The binder covers a surface made of helices, a short stretch of strand and the surrounding loops on an HPr-rel-A system PqqD family peptide chaperone from Sedimenticola. The target sequence may represent just one domain of that protein.

Target: MNLNGASLKVSHSAWSLATSGEYHWAQWNDSDEIVLYFTGSGDTFLISYFGYLLLDALKGSPKTAEDLDKLLSASDSIPHDLLPIPKEMIDSHLFHFQKLGLIEL

The binder is a nanobody, numbered sequentially along its chain rather than by an antibody scheme.

Starting nanobody: QVQLVESGGGLVQAGGSLRLSCAASGSSIAFYDMGWYRQAPGKQRELVAAIYAADVTSYADSVKGRFTLSRDNAKNTVYLQMNSLKPEDTAVYYCNVAGRNNYWGQGTQVTVSS

Structure prediction before any mutation:
Amino acid sequence: MNLNGASLKVSHSAWSLATSGEYHWAQWNDSDEIVLYFTGSGDTFLISYFGYLLLDALKGSPKTAEDLDKLLSASDSIPHDLLPIPKEMIDSHLFHFQKLGLIEL
Amino acid sequence: QVQLVESGGGLVQAGGSLRLSCAASGSSIAFYDMGWYRQAPGKQRELVAAIYAADVTSYADSVKGRFTLSRDNAKNTVYLQMNSLKPEDTAVYYCNVAGRNNYWGQGTQVTVSS
């Protein structure tokens, strides 16, 4: 990729939790069964453990997919045998959450 | 405490098809990110196909259009339909459940002859 006379605009799109509502979490027993009630839409979602980690990591400040990869890869919450985290795993969850209205750019 | 049993591997000629199954027990797969990984001799294990809790699927570029991942929640099983197989697809295929703990099957051998 090469741009003549123009700077390459690298968009480090940072994701934020949606501001339209609050996140209410429920987890049953000792299982990885995680449910989210989002007040902005009034919807209830089944969230995988990894999906939960991504949403939890977005608390406090916006983060890029690269930021999330670094943060989660350094975390004790990610099993060592999942490393390196597949890029598709992060991107697919982020895209899905955006379509659900749970995160925004 | 999820147990995974892969099946459906074998020897097949190039251009052929195989269907891999991963039967899970101990928990409902509806709550998990699940994937198929493969490892060829001398190579690192690579993600081939994944399905996320909301049925969002993802595929490695090398298998797009040839492999299809599906989930049957009633049977607690995921499938990998492998069409137009190439010798390069030869590997041990592993089913994975990603959660608070990471669970792997023992693997099933797929061998594609030219």
């Amino acid at each position: 990729m090469n741009l003549n006379g123009a700077s390459l605009k690298v968009s480090h799109s940072a994701w934020s939790l949606a501001t339209s509502g609050e996140y209410h979490w429920a987890q049953w027993n000792d299982s990885d069964e995680i449910v989210l009630y989002f007040t902005g839409s009034g919807d209830t979602f089944l969230i995988s453990y990894f999906g939960y980690l991504l949403l939890d990591a977005l608390k406090g400040s916006p983060k890029t997919a690269e930021d999330l990869d670094k943060l989660l890869s350094a975390s004790d919450s990610i099993p060592h045998d999942l490393l390196p985290i597949p890029k598709e795993m992060i991107d697919s969850h982020l895209f899905h959450f955006q379509k659900l209205g749970l995160i925004e750019l | 405490q999820v147990q995974l049993v892969e099946s459906g591997g074998g020897l097949v000629q190039a251009g052929g098809s195989l269907r891999l199954s991963c039967a899970a027990s101990g928990s409902s797969i509806a709550f998990y990110d699940m994937g198929w990984y493969r490892q060829a001799p001398g190579k690192q294990r690579e993600l081939v196909a994944a399905i996320y809790a909301a049925d969002v699927t993802s595929y490695a570029d090398s298998v797009k259009g040839r492999f299809t991942l599906s989930r049957d929640n009633a049977k607690n099983t995921v499938y990998l339909q492998m069409n137009s197989l190439k010798p390069e697809d030869t590997a041990v295929y592993y089913c994975n459940v990603a959660g608070r703990n990471n669970y792997w099957g023992q693997g099933t051998q797929v061998t594609v002859s030219s």

All structures and binding effects here are computed, and none is measured. Each trial mutates the working design, the best nanobody so far, and is compared with it.

## Trial 1

Is the Y32R, Y52T, A54N variant worth synthesizing for tighter binding?

Prediction: Yes, it likely binds better. In the binder's CDR1, Arg32 adds a salt bridge to target Asp32, which tyrosine only leaned against. In CDR2, Thr52 gives up tyrosine's hydrogen bond to the backbone of target Met89 and forms one with target Ser92. Binder Asn54 hydrogen-bonds to target His96, as alanine's side chain could not. These polar pairings plausibly help, but the nanobody also shifts, and no single mutation can be credited. All three enter the working design.

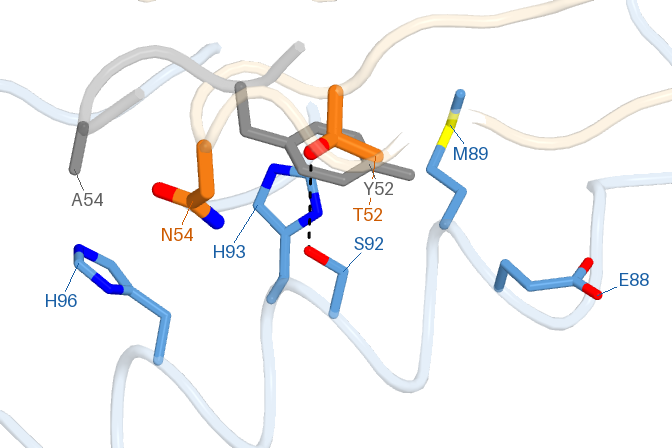
Y52T and A54N, with old side chains in gray, new ones in orange, and target residues including Met89, Ser92 and His96 in blue. Throughout, dashed lines are the polar contacts of just the one model drawn; the text follows the consensus of the predictions, so the two can differ.

## Trial 2

Any binding benefit from A53P with G99L?

Prediction: Yes, a large one. Binder Gly99, in CDR3, only grazed target Tyr49, whereas leucine reaches a hydrophobic patch formed by target Phe50, Ile78, Ile85 and Met89. In CDR2, Pro53 rests against target His93, which alanine hardly reached. Covering the greasy patch is a likely source of the gain, although proline may contribute and the pose moves again. Both mutations are kept.

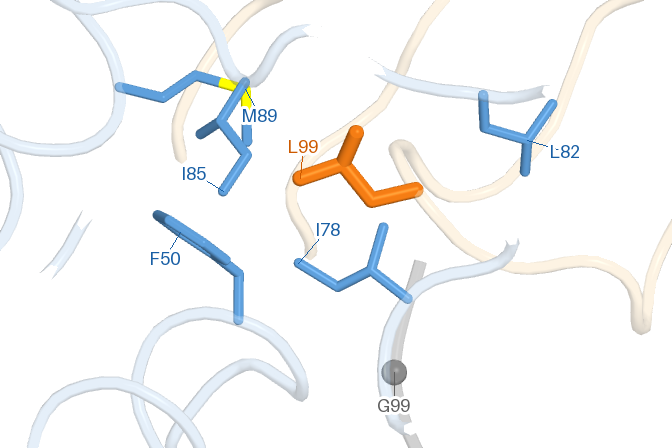
G99L near target Phe50, Ile78, Ile85 and Met89, with the old binder laid onto the new pose.

## Trial 3

How do D33G, A50G and S58R change affinity for the target?

Prediction: They probably lower it sharply. The variant has no reliable placement, so its contacts are unknown. In the working design, CDR1 Asp33 hydrogen-bonds to target Ser48 and His93, bonds that need a side chain glycine lacks. In CDR2, Ala50 skims target Met89 and Ser58 lies against target Glu88. Losing the aspartate is a reasonable suspect, but the mutations are not separated. None is kept.

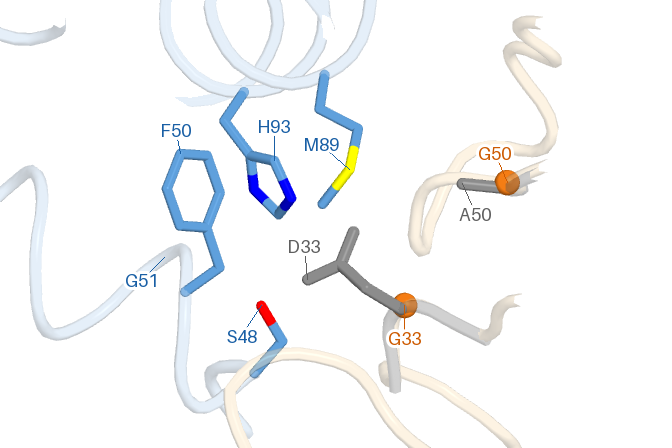
D33G and A50G near target Ser48, Met89 and His93, with the variant laid onto the earlier design's pose.

## Trial 4

Would D33E with N101G be worth making for tighter binding?

Prediction: No, it probably binds far worse. At binder position 33, glutamate retains aspartate's hydrogen bonds to target Ser48 and His93. CDR3 Gly101 loses asparagine's contact with target Pro79 and only brushes target Leu82. These contacts do not explain so large a drop. The longer acid may fit awkwardly, or glycine may loosen the loop. The working design stands.

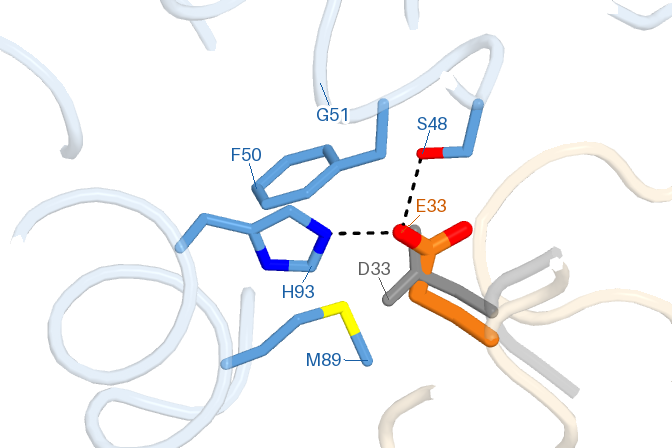
D33E beside target Ser48, Met89 and His93.

## Trial 5

Does binding gain anything from T52S and L99I?

Prediction: No, the pair is a serious liability. Binder Ser52 keeps a hydroxyl, yet loses threonine's hydrogen bond to target Ser92 and its contact with target Met89. Binder Ile99 still meets target Phe50, Ile78 and Met89, but misses Ile85. Both swaps are conservative, which suggests that shape matters as well as chemistry in at least one of these places. Neither is adopted.

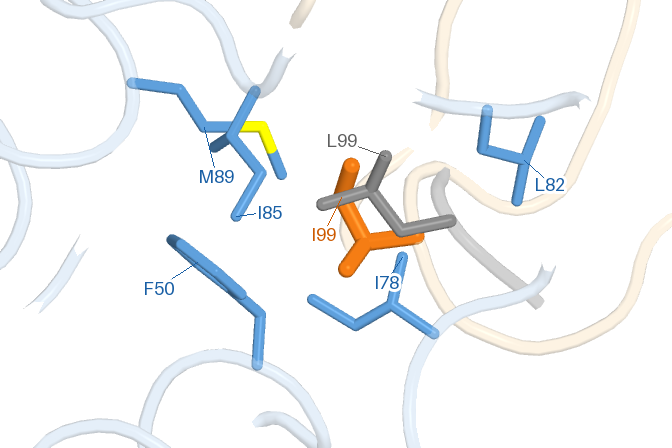
L99I among target Phe50, Ile78, Ile85 and Met89.

## Trial 6

What do L99D and R100A do to affinity?

Prediction: They probably lower it. Binder Asp99 abandons the hydrophobic patch and lies against target Tyr49, consistent with the cost of burying a charge among nonpolar groups. Next door in CDR3, Ala100 touches target Tyr49 as arginine did. The vacated patch is the likelier cause, and the working design is unchanged.

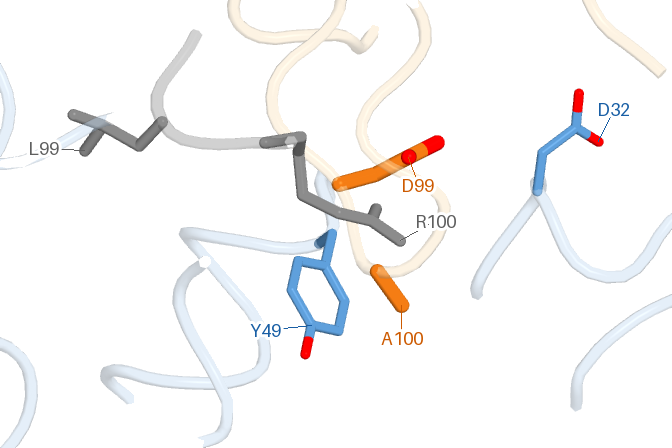
L99D and R100A near target Asp32 and Tyr49, with the old binder laid onto the new pose.

## Trial 7

Is T52Q with L99H worth synthesizing if the goal is tighter binding?

Prediction: No, expect much weaker binding. Binder Gln52 preserves the hydrogen bond to target Ser92, but lies against target His93 instead of Met89. Binder His99 contacts target Asp32 and leaves the patch leucine covered. A polar ring is probably a poor match for that nonpolar surface, though glutamine may share the blame. Both are discarded.

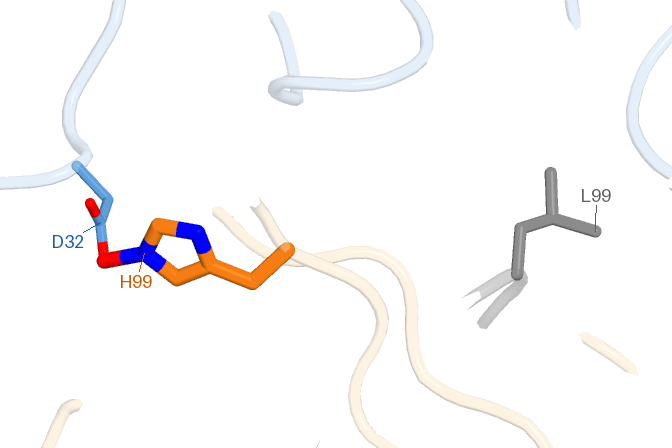
L99H near target Asp32, with the old binder laid onto the new pose.

## Trial 8

Any binding benefit from S27T, D33S and L99Y?

Prediction: None, and the penalty is large. No dependable pose emerges. The mutations alter CDR1 Ser27, which hydrogen-bonds to target Glu33, along with binder Asp33 and Leu99. Serine may be too short to replace the aspartate's bonds to target Ser48 and His93, and tyrosine may be too bulky for the hydrophobic patch. The working design stays as it is.

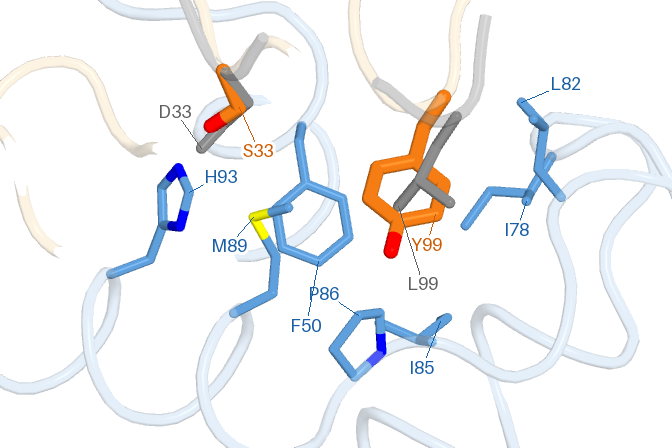
L99Y and D33S near target Phe50, Ile85, Met89 and His93.

## Trial 9

How do N54L and L99V change affinity?

Prediction: They probably reduce it. Binder Leu54 lies against target His96, as asparagine does in the working design. Binder Val99 keeps target Phe50, Ile78 and Met89 but, like isoleucine, falls short of Ile85. Leucine branches farther from the backbone than either, which may give it the reach this patch needs, though an effect from position 54 cannot be excluded. Neither mutation is retained.

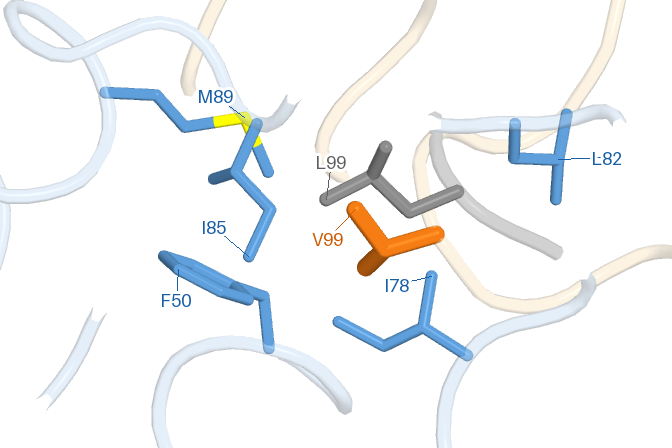
L99V among target Phe50, Ile78, Ile85 and Met89.

## Trial 10

Is the T57S, S58T variant worth making for tighter binding?

Prediction: Probably not; binding looks unchanged. In CDR2, Thr57 only grazed target Glu88, and serine has no consistent contact. Binder Thr58 adds a hydrogen bond to target Glu88 and a contact with target Pro86, beyond serine's simple contact with the glutamate. A new hydrogen bond may gain little if water serves its partners equally well. The working design stands.

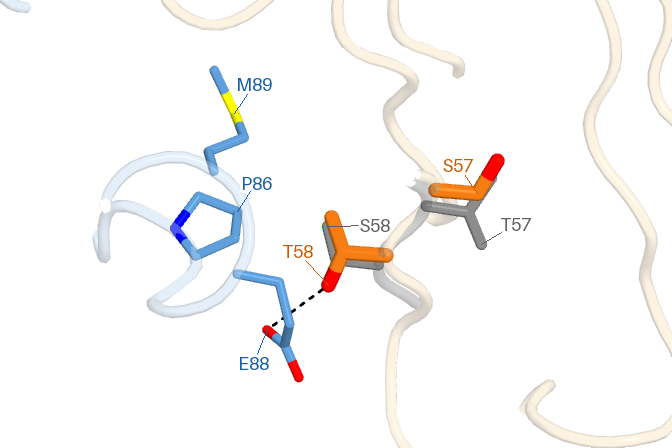
S58T and T57S near target Pro86, Glu88 and Met89.

## Trial 11

Is there a binding benefit from T52Y, P53A and N101R?

Prediction: No, they are a major liability. The first two restore starting residues. Binder Tyr52 regains its bond to the backbone of target Met89 at the expense of the one to Ser92, and binder Ala53 meets target Ser48 instead of His93. Binder Arg101 has only a faint contact with target Pro79, where asparagine sat snugly. The pose shifts, and binder Arg32 loses its salt bridge. The small Thr52 and rigid Pro53 may help seat the whole nanobody, and the working design keeps them.

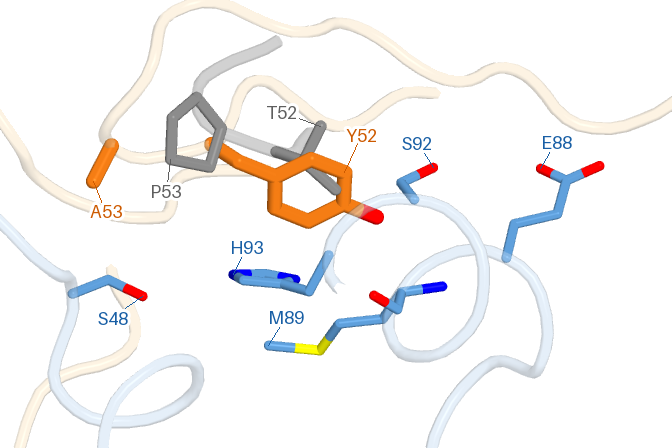
T52Y and P53A near target Ser48, Met89, Ser92 and His93.

## Trial 12

What effect do T57A and R100L have on affinity?

Prediction: They probably raise it. Binder Ala57, like threonine, scarcely meets target Glu88. Binder Arg100 lay against target Tyr49 without forming a salt bridge, while leucine contacts both that ring and target Asp32. A compact nonpolar side chain may suit this spot better than a flexible, unpaired charge, although the alanine's share is unknown. Both mutations join the working design.

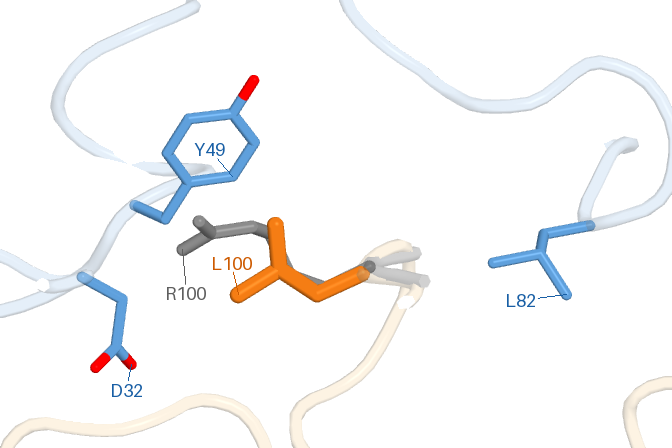
R100L near target Asp32, Tyr49 and Leu82.

## Trial 13

Does S27T with Y103M merit synthesis as a tighter binder?

Prediction: No, it probably binds worse. Binder position 27 now only brushes target Glu33, whether it holds serine or threonine. In CDR3, Tyr103 lies against target Asp32 and hydrogen-bonds to it, whereas methionine has no hydroxyl and makes no lasting contact. That lost pairing is the more likely explanation. Neither mutation goes forward.

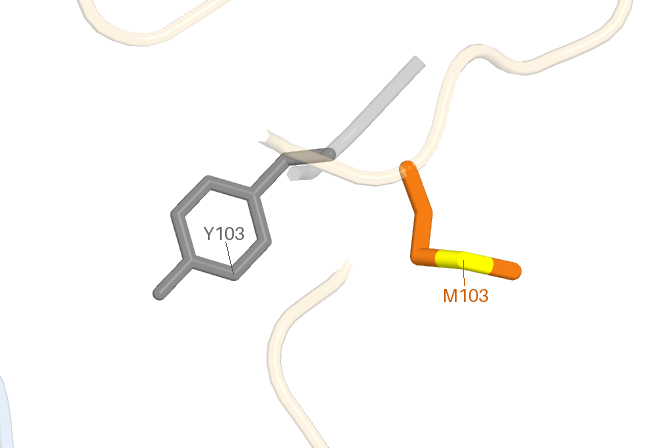
Y103M, with the old binder laid onto the new pose and no target residue close enough to be drawn.

## Trial 14

Any binding benefit from S27M, V56M and S58N?

Prediction: None; they are a liability. Binder Met27 loses serine's faint contact with target Glu33. In CDR2, Met56 meets target Ser92 just as valine did, and Asn58 touches target Pro86 as well as Glu88. The contacts offer no clear reason for the decline, though long, flexible methionines may cost more to order than they return. The working design is unchanged.

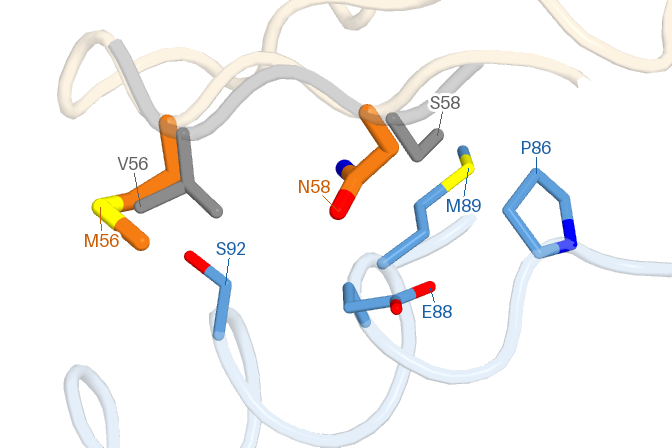
S58N and V56M near target Pro86, Glu88 and Ser92.

## Trial 15

How do L100H and N101Y change affinity for the target?

Prediction: They probably leave it about the same. Binder His100 keeps leucine's contact with target Tyr49 but loses Asp32. Binder Tyr101 extends beyond asparagine's contact with target Pro79, lying along the target loop from Asp76 onward and hydrogen-bonding to that residue's backbone. A gain and a loss may cancel, or both may be minor. Neither is adopted.

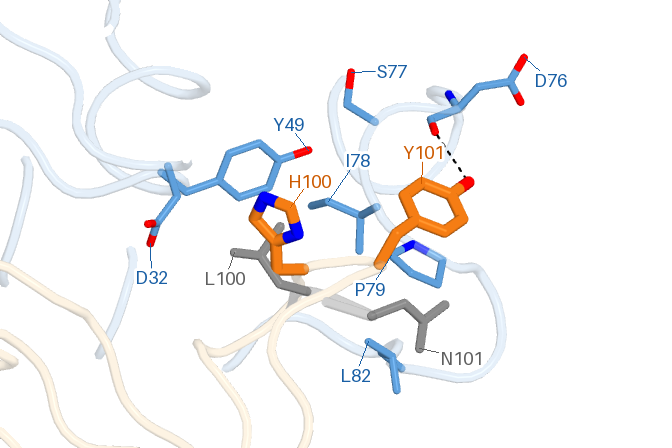
N101Y and L100H near target Tyr49, Asp76, Ser77, Ile78 and Pro79.

## Trial 16

Is the T52K, P53E, Y103I variant worth synthesizing for tighter binding?

Prediction: No, it likely binds far worse. It does not settle into a trustworthy pose. Long, charged side chains replace binder Thr52 and Pro53, which fit closely against the target helix carrying Met89, Ser92 and His93. Binder Ile103 also lacks tyrosine's means of hydrogen-bonding to target Asp32. Any of these could unseat the nanobody, and none is kept.

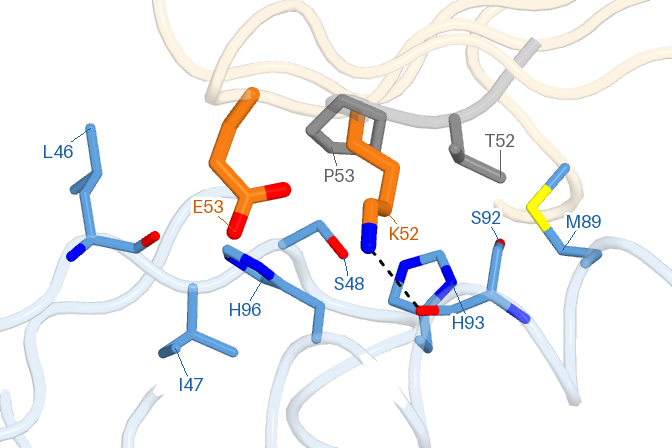
T52K and P53E near target Ser48, Met89, Ser92 and His93.

## Trial 17

Does binding benefit from F31L, V56L and V97I?

Prediction: No, it suffers greatly. In CDR1, Phe31 spans target Glu33 and Leu46, while leucine reaches only Leu46. Binder Leu56 meets target Ser92 and CDR3 Ile97 skims target Asp32, as the valines did. Elsewhere, binder Tyr103 loses its hold on target Asp32, and binder Asp33 no longer presses against target His93. The mutations may therefore disturb their neighbors, but which is responsible is unclear. The working design stands.

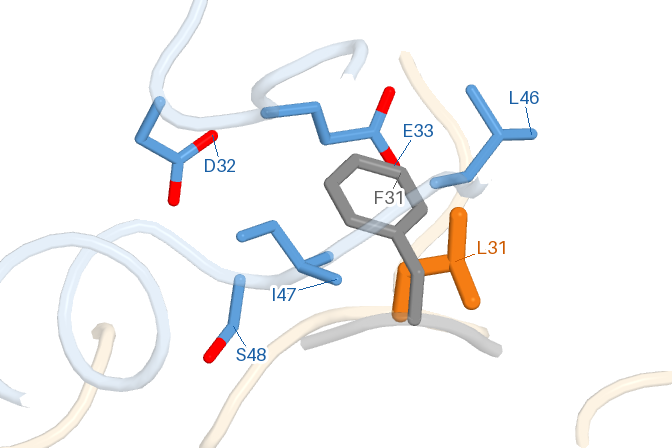
F31L near target Asp32, Glu33 and Leu46.

## What this target wants

The best design is the one from trial 12, carrying Y32R, Y52T, A53P, A54N, T57A, G99L and R100L. It has a confidently modelled interface and is predicted to bind far better than the starting nanobody.

Final nanobody: QVQLVESGGGLVQAGGSLRLSCAASGSSIAFRDMGWYRQAPGKQRELVAAITPNDVASYADSVKGRFTLSRDNAKNTVYLQMNSLKPEDTAVYYCNVALLNNYWGQGTQVTVSS

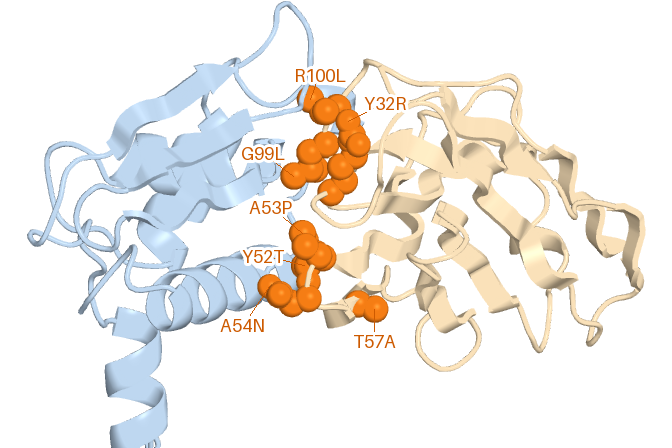
The whole final complex, with the target in pale blue, the binder in pale orange and side chains that differ from the start as orange spheres.

Because every trial combines mutations, preferences at individual positions are inferences. The predictions favor leucine at binder position 99, covering target Phe50, Ile78, Ile85 and Met89. Every variant replacing it fares worse, even with isoleucine or valine. They also favor binder Asp33, a short acid that hydrogen-bonds to target Ser48 and His93.

Along the target helix from Met89 to His96, the predictions favor compact CDR2 residues: Thr52 bonding to target Ser92, Pro53 against target His93, and Asn54 bonding to target His96. Around target Asp32, they favor a positive charge from binder Arg32 and a hydrogen bond from binder Tyr103, with nonpolar Leu100 reaching across to target Tyr49. Binder Phe31 is best left aromatic against target Leu46, while positions 57 and 58 appear to tolerate small side chains of several kinds.

The predictions argue against charged, polar or oversized residues at binder position 99, long or charged ones at 52 and 53, and shortening or lengthening Asp33. Added contacts alone, as with binder Thr58 or Tyr101, are no assurance of tighter predicted binding.